# Mutating a minibinder against the HRDC domain of Exosome complex component 10

The binder covers a mostly helical surface on the HRDC domain of the Drosophila melanogaster Exosome complex component 10 homolog, where leucines and a phenylalanine lie among charged and polar side chains. It is a 76-residue minibinder that meets this surface with its second and third helices.

Target sequence: DNRQLYALRGIFEWRDATARSEDESYGYVLPNHMMLQIAESLPREMQGILACCNPIPPLVRQQLHTLHQIVLKARDQPLVK

Starting binder sequence: SREKMKEIRRRLEALEKKMPRVSPPIRHFYSLLKRAFNLLDAARNVSERDRRILIAALMSVLRDLERTVKEALAAQ

The two are predicted to dock like this:
Amino acid sequence: DNRQLYALRGIFEWRDATARSEDESYGYVLPNHMMLQIAESLPREMQGILACCNPIPPLVRQQLHTLHQIVLKARDQPLVK
Amino acid sequence: SREKMKEIRRRLEALEKKMPRVSPPIRHFYSLLKRAFNLLDAARNVSERDRRILIAALMSVLRDLERTVKEALAAQ
């Protein structure tokens, strides 16, 4: 649904910005398969994000609150068919 | 934009033919990418800016999956 797309866009932008600011690769910040899993699952809690990330990337652990807020914002989007 | 979506679709179709020969985690990765593509392809209320961002994301994931599948098949 559209909330999953909203999440994917937000997570991708966060990853791009983080990769630039930390001078790290996209894969180091958050591997693609983990990114897709988070967007698909739309976890309500931080623990759900951690479940998608094994092993958890250091920058994800460091910014877990930020990533959680991105997911929560996506969950609050109105559903569009 | 439409040309990028057609390119992604073509490459996904090529990958789908290889899915029976790869491991379940790789097939799950493919299913996630395919679902994301289908959502974007059907979307009507996505801004052009957001569409460009999402296409860039899908292209990045597609390249990653193609490399992964190629390597997995070569190891057989």
């Amino acid at each position: 649904d559209n909330r999953q797309l909203y999440a994917l866009r937000g997570i991708f932008e966060w990853r791009d910005a983080t990769a630039r600011s930390e001078d790290e690769s996209y894969g180091y910040v958050l591997p693609n398969h983990m990114m897709l899993q988070i967007a698909e699952s739309l976890p309500r809690e931080m623990q759900g994000i951690l479940a998608c990330c094994n092993p958890i990337p250091p920058l994800v652990r460091q910014q877990l609150h930020t990533l959680h807020q991105i997911v929560l914002k996506a969950r609050d989007q109105p559903l569009v068919k | 934009s439409r040309e990028k979506m057609k390119e992604i679709r073509r490459r996904l179709e090529a990958l789908e033919k290889k899915m029976p020969r790869v491991s379940p985690p790789i097939r799950h990765f493919y299913s996630l990418l395919k679902r994301a593509f289908n959502l974007l392809d059907a979307a009507r209320n996505v801004s052009e800016r957001d569409r460009r961002i999402l296409i860039a994301a899908l292209m990045s994931v597609l390249r990653d999956l193609e490399r992964t599948v190629k390597e997995a098949l070569a190891a057989q």

All structures, and all verdicts on whether binding rises, falls or holds steady, come from computation rather than measurement. Each mutant is built on and compared with the reference, the best design so far, and its mutations are kept only if it becomes the new reference.

## A57Y

What happens when tyrosine replaces the binder's A57, which rests against target F12 from helix 3?

The mutation is predicted to be harmful, though with some doubt. Tyrosine touches target L8, F12, N32, M35 and L36 and hydrogen-bonds to the backbone of N32 and L36. Despite these contacts, the ring may be too bulky to fit comfortably.

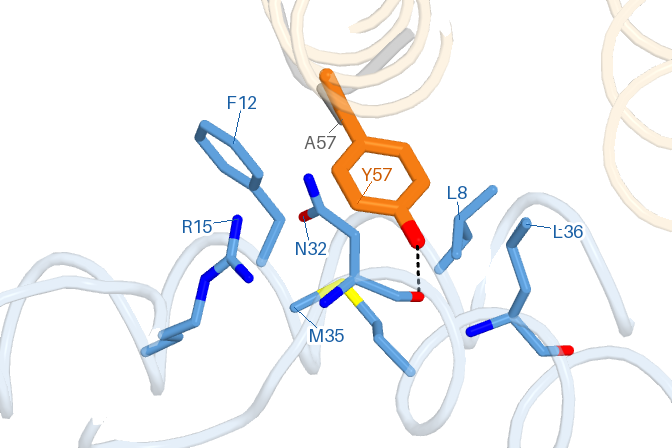
A57Y is shown near target F12, N32 and L36, with the old side chain gray, the new one orange and target residues blue. Dashes in these pictures mark polar contacts in a single prediction; the discussion ignores those that don't recur across predictions.

## L39I/R49K

On helix 2, L39 touches target D1, Q4 and L5; on helix 3, R49 forms a salt bridge with target E13. How do isoleucine and lysine fare in their places?

Predicted binding is reduced. I39 loses Q4, and K49 finds no lasting partner. Both side chains have less reach, but the pairing hides which is responsible.

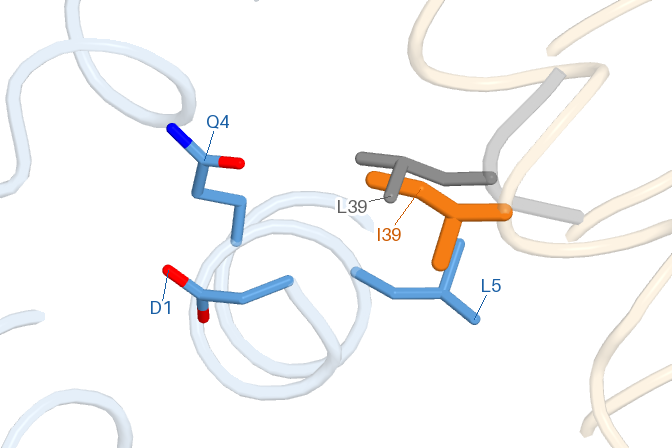
L39I is shown with target D1, Q4 and L5.

## H28L

H28, on helix 2, hydrogen-bonds to target Q37. What does leucine do here?

It brings a predicted loss. Leucine makes no stable contact and its side chain cannot hydrogen-bond, which suggests that this spot calls for a polar partner to the glutamine.

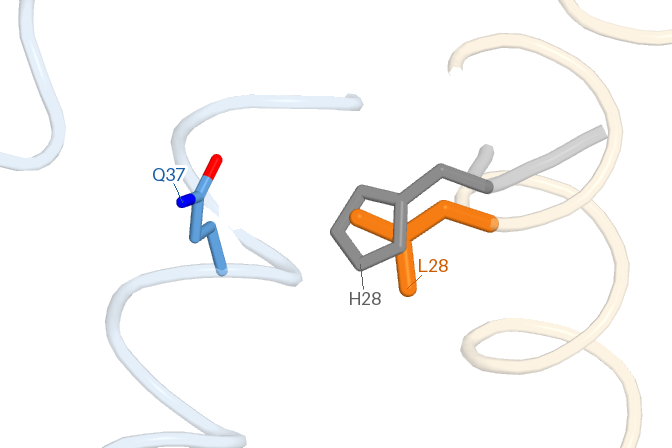
H28L is shown with target Q37.

## D64T

D64, on helix 3, hydrogen-bonds to target N32. What follows from a change to threonine?

The predicted loss is large. Threonine still bonds to N32, but the links from binder H28 to target Q37 and binder R35 to target E40 disappear. The branched, uncharged side chain may shift how the whole binder sits.

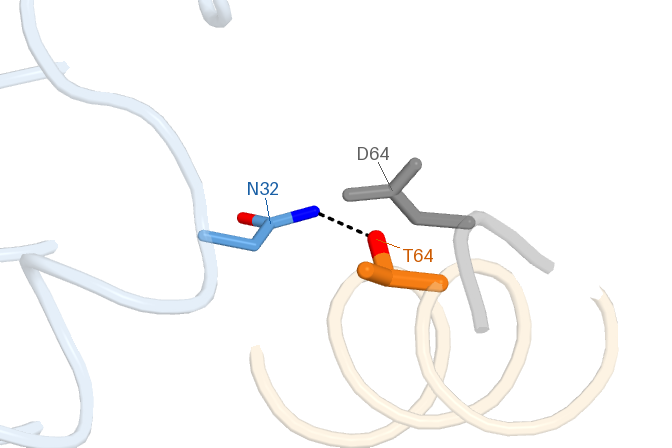
D64T is shown with target N32.

## R35K/V61I

R35, on helix 2, forms a salt bridge with target E40, while V61, on helix 3, touches target N32 and L36. What do lysine and isoleucine bring?

Predicted binding is improved, and this mutant becomes the reference. K35 keeps the bridge and also lies against E40, while I61 adds target M35 to its neighbors. Closer packing at either position could explain the result.

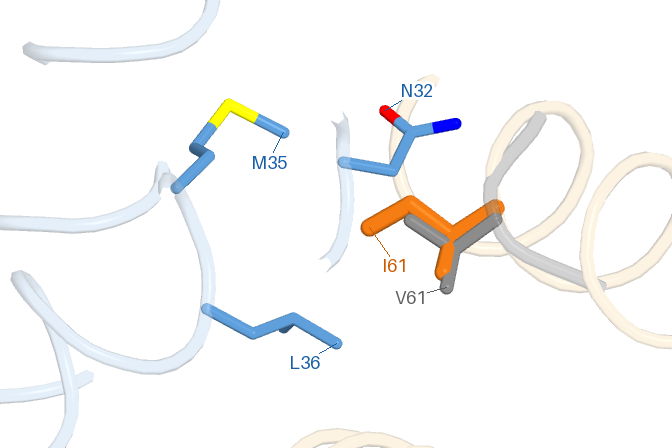
V61I is shown with target N32, M35 and L36.

## F29N

The ring of F29, on helix 2, lies against target H33 and L36. How does the smaller, polar asparagine compare?

It is predicted to be neutral, so F29 stays. N29 touches only H33, and binder D64 loses its bond to target N32, while binder A56 meets target F12. A ring appears dispensable here.

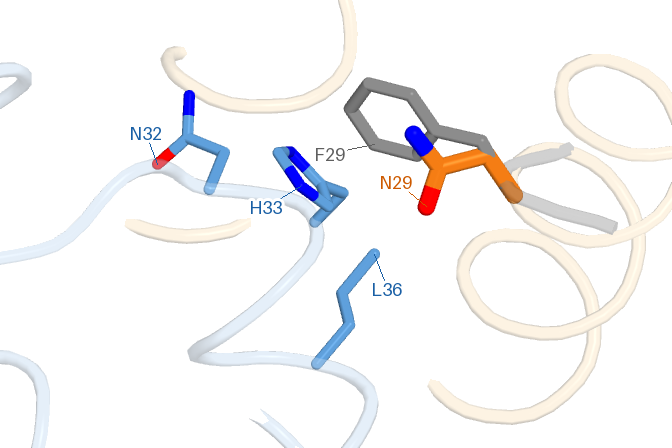
F29N is shown with target N32, H33 and L36.

## L39V

In this reference, L39 touches target D1 and L5. What if it is shortened to valine?

The mutation is predicted to be deleterious. Valine keeps both neighbors, so local contacts do not explain the outcome. Like isoleucine, it branches next to the backbone, which may suit this helical position poorly.

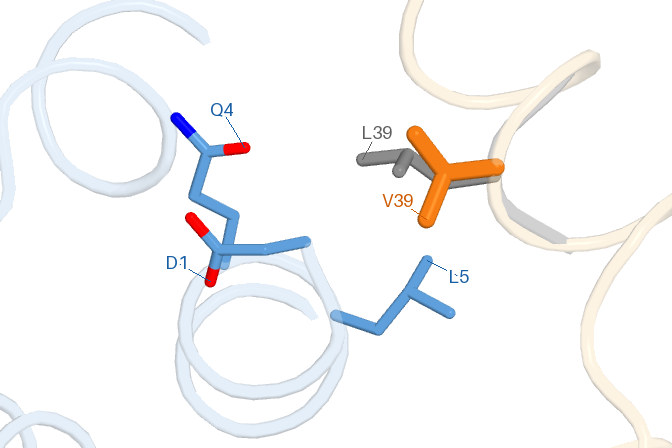
L39V is shown with target D1, Q4 and L5.

## S60A

S60, on helix 3, only grazes target R15, Y26 and N32. What is the effect of removing its hydroxyl?

The result is a predicted gain, and A60 enters the reference. Alanine merely brushes N32, so no new contact accounts for it. It may steady the helix or spare the interface a poorly paired hydroxyl.

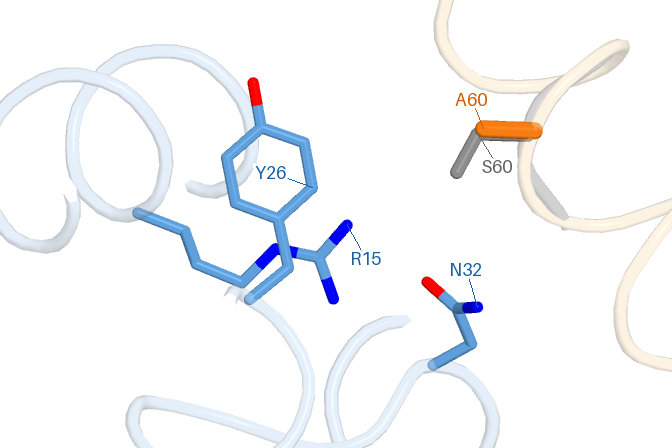
S60A is shown with target R15, Y26 and N32.

## L32T/L54F

L32, on helix 2, sits against target L36, Q37 and E40, and L54, on helix 3, against target L5, L8 and R9. What happens when the first shrinks and the second grows?

Predicted binding is sharply reduced, and the binder can no longer be placed reliably on the target. Threonine may remove hydrophobic contact, phenylalanine may crowd its site, or both.

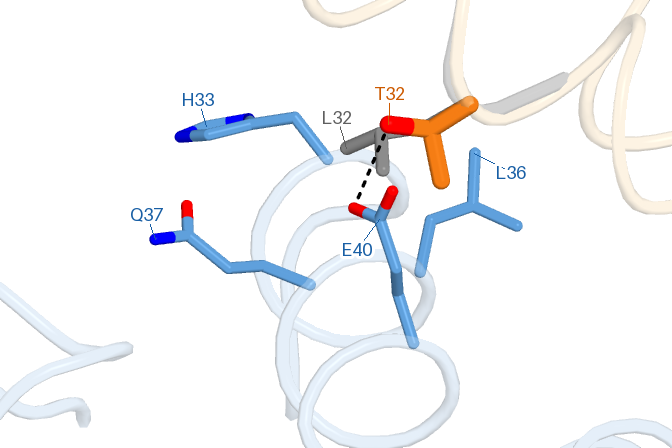
L32T is shown with target H33, L36, Q37 and E40.

## L39M

L39 now contacts target D1, Q4 and L5. How does methionine fare there?

It is predicted to be beneficial and is carried forward. M39 has the same neighbors, while binder K35 loses its salt bridge to target E40. A flexible, unbranched chain may follow this surface better than leucine, isoleucine or valine does.

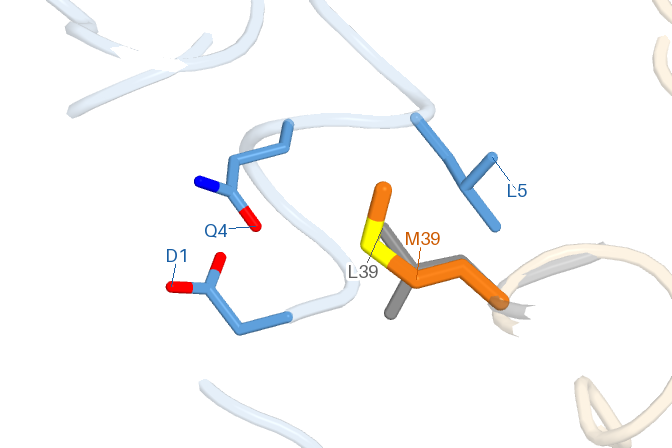
L39M is shown with target D1, Q4 and L5.

## R49E

R49 bridges to target E13 but also lies near the positive target R9. What does reversing its charge do?

Predicted binding is reduced. E49 holds no steady contact, and binder I53 parts from target F12. Repulsion between the new glutamate and E13 is a plausible cause.

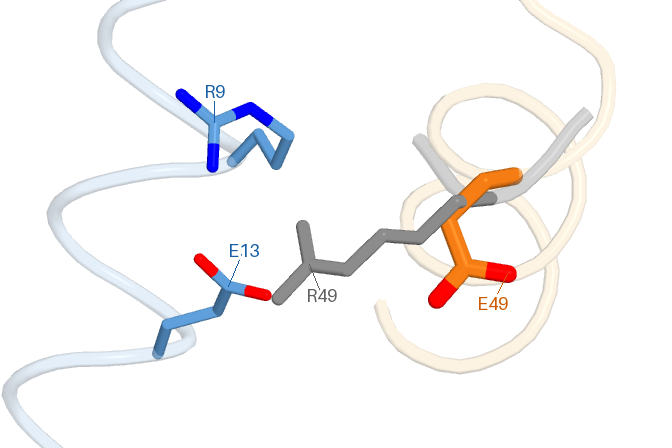
R49E is shown with target R9 and E13.

## R49K

What if R49, with the same target neighbors R9 and E13, becomes lysine alone?

Predicted binding is unchanged, and arginine stays. K49 loses the E13 bridge, while binder K35 regains its bridge to target E40. The E13 bridge thus seems optional, which points to L39I as the likelier liability in L39I/R49K, although the reference has since changed.

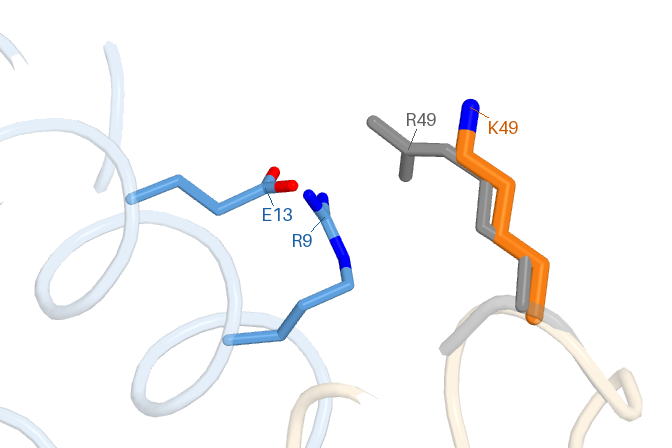
R49K is shown with target R9 and E13.

## A43D/R49E

A43, in a binder loop, lightly brushes target L5, and R49 pairs with target E13. What happens when both turn acidic?

The pair is predicted to be strongly deleterious. D43 lies against L5, and E49 has no stable partner. Since R49E alone gives a smaller predicted loss, aspartate probably adds a cost, perhaps by pressing a charge against a hydrophobic side chain.

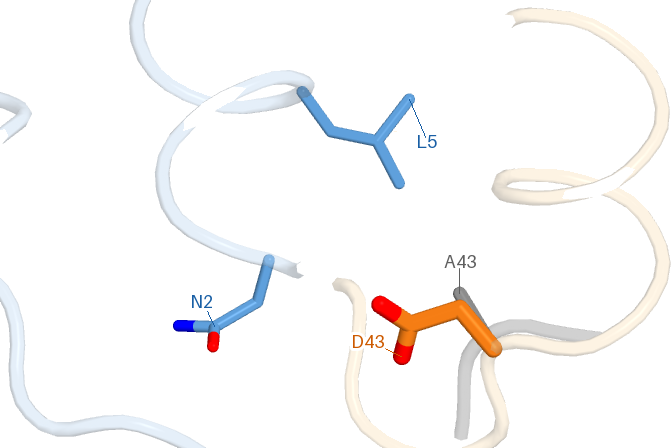
A43D is shown with target N2 and L5.

## H28S/D50Q

H28 hydrogen-bonds to target Q37, and D50, on helix 3, lies along target R9 in a salt bridge. How do serine and glutamine compare?

They bring a large predicted loss. S28 has no lasting contact, and Q50 still touches R9 but lacks the charge to bridge it. Losing both polar links is the likely cause, though their shares cannot be separated.

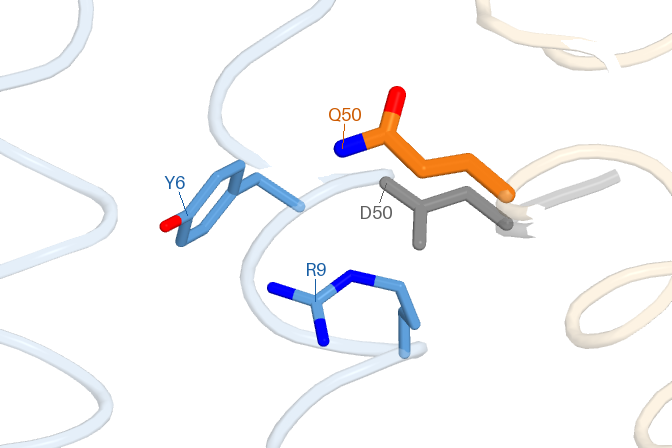
D50Q is shown with target Y6 and R9.

## A60Q

A60 makes only glancing contact with target N32. What does a longer, polar side chain do?

Glutamine is predicted to be helpful and joins the reference. Q60 hydrogen-bonds to target R15 and rests on target Y26, and binder K35 again bridges to target E40. Glutamine, which also suits helices, seems long enough to engage partners that serine only approaches.

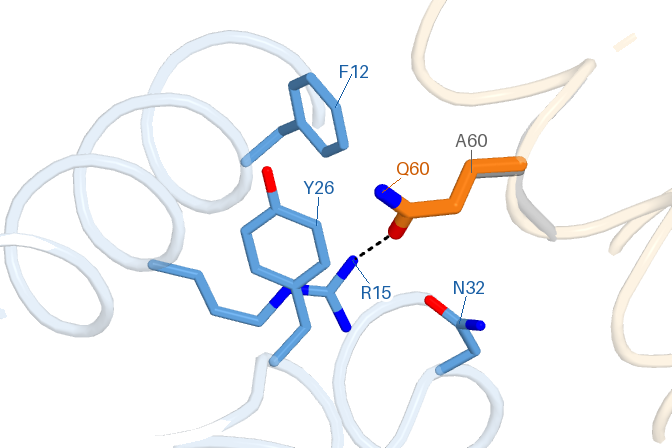
A60Q is shown with target F12, R15, Y26 and N32.

## F29Y/A36F

On helix 2, F29 touches target N32, H33 and L36, while A36 scarcely reaches target L5, L8 and L36. What comes of enlarging both?

Predicted binding is improved, and both mutations are kept. Y29 has the same neighbors as before, whereas F36 spreads across target Q4, L8, L36, A39 and E40. The new ring plausibly fills a partly hydrophobic gap, though this mutant alone cannot assign the credit.

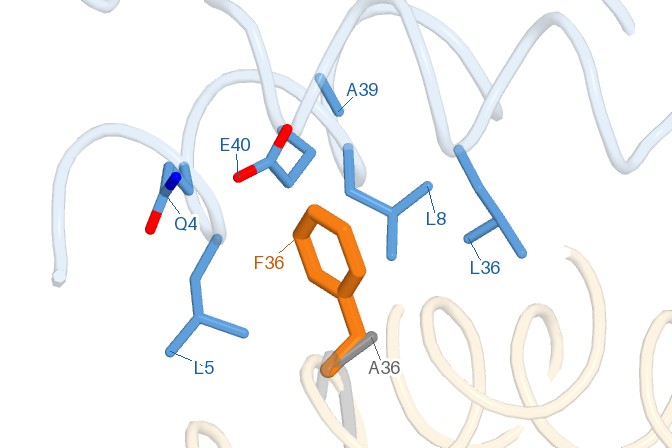
A36F is shown with target Q4, L5, L8, L36, A39 and E40.

## R49H

R49 still pairs with target E13 beside target R9. How does histidine serve?

It is predicted to be harmless, and the reference keeps arginine. H49 only skims E13. Being mostly uncharged, it may give up attraction to E13 and repulsion from R9 in similar measure.

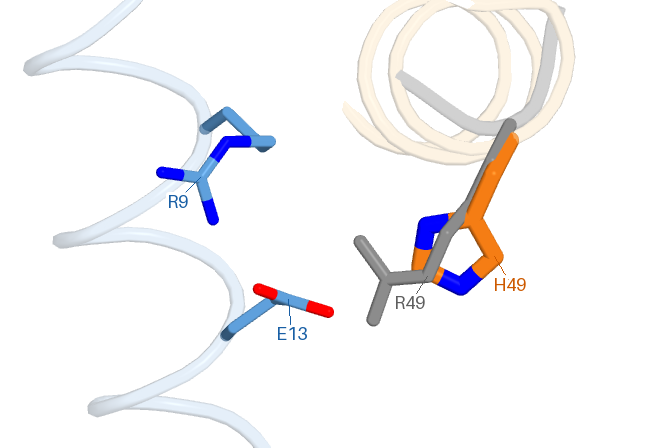
R49H is shown with target R9 and E13.

## Y29F

Y29 contacts target N32, H33 and L36. What happens when it reverts to phenylalanine while binder F36 remains?

The reversion is predicted to be neutral, so Y29 stays. The contacts are the same, implying that the hydroxyl adds little and that A36F supplies most of the predicted gain of F29Y/A36F.

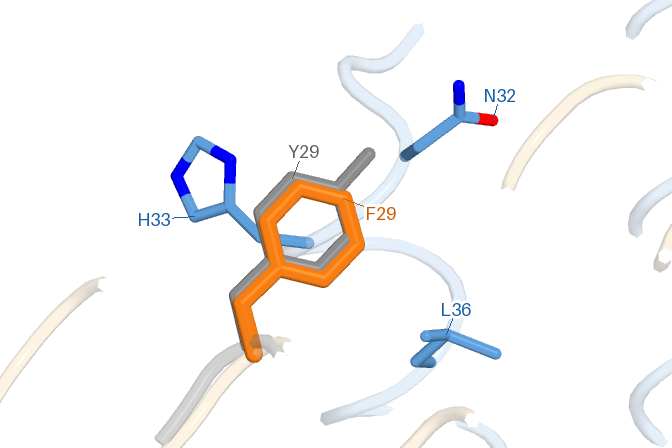
Y29F is shown with target N32, H33 and L36.

## F36A/M39L

F36 covers target Q4, L8, L36, A39 and E40, and M39 touches target D1, Q4 and L5. What if both return to their starting residues?

The pair is predicted to be harmful. A36 makes only faint contact, L39 keeps methionine's neighbors, and binder K35 loses its bridge to target E40. Reopening the gap under the ring probably matters, though the earlier L39M result suggests that both reversions contribute.

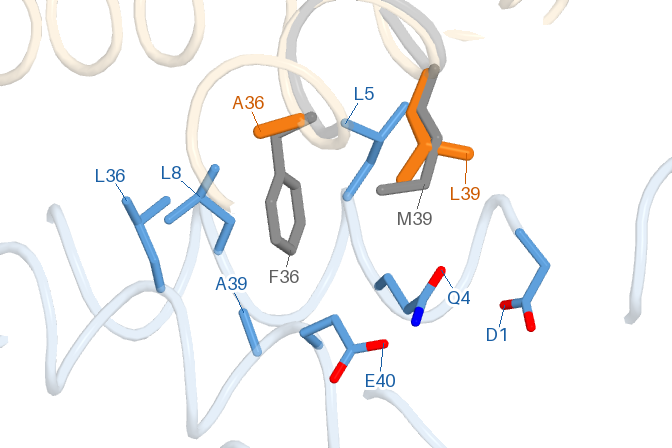
F36A/M39L is shown with target D1, Q4, L5, L8, L36, A39 and E40.

## R35K/V61I, L39M, S60Q and F29Y/A36F together

The best design is the reference established by F29Y/A36F. It carries these six mutations, has a confidently modelled interface, and shows a large predicted gain over the start.

Final binder sequence: SREKMKEIRRRLEALEKKMPRVSPPIRHYYSLLKKFFNMLDAARNVSERDRRILIAALMQILRDLERTVKEALAAQ

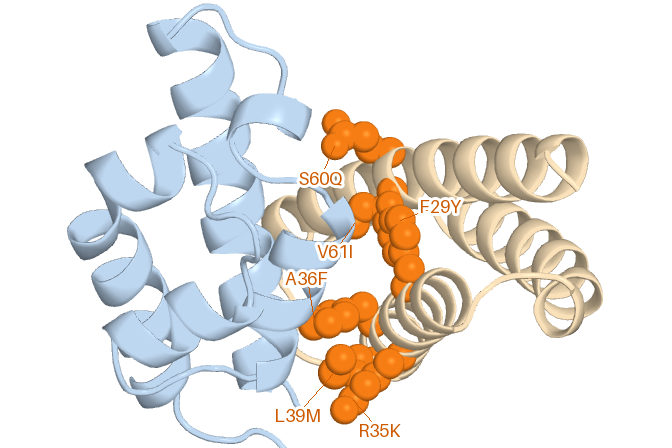
The final complex is shown with the target pale blue, the binder pale orange and the side chains that differ from the start as orange spheres.

## What this target wants from a binder

The predictions favor hydrophobic cover for target L5, L8, F12, M35 and L36. Helix 2 supplies it through L32, a phenylalanine at 36 and a flexible methionine at 39, and helix 3 through I53, L54, I61 and a residue at 57 that is probably best kept small.

Around this core, they favor polar side chains that reach their partners: binder H28 for target Q37, Q60 for target R15 and Y26, and D64 for target N32. Binder D50 and K35 complement target R9 and E40, although each is varied only alongside another position. Binder position 29 is permissive, and 49 accepts arginine, lysine or histidine.

The predictions disfavor valine and probably isoleucine at binder position 39, leucine at 28, threonine at 64, and negative charge at 49 and probably 43, as well as the pairs L32T/L54F and H28S/D50Q. Added bulk is favored where a small residue hardly reaches the target, as at 36 and 60, and is probably best avoided where one already fits against it, as at 57.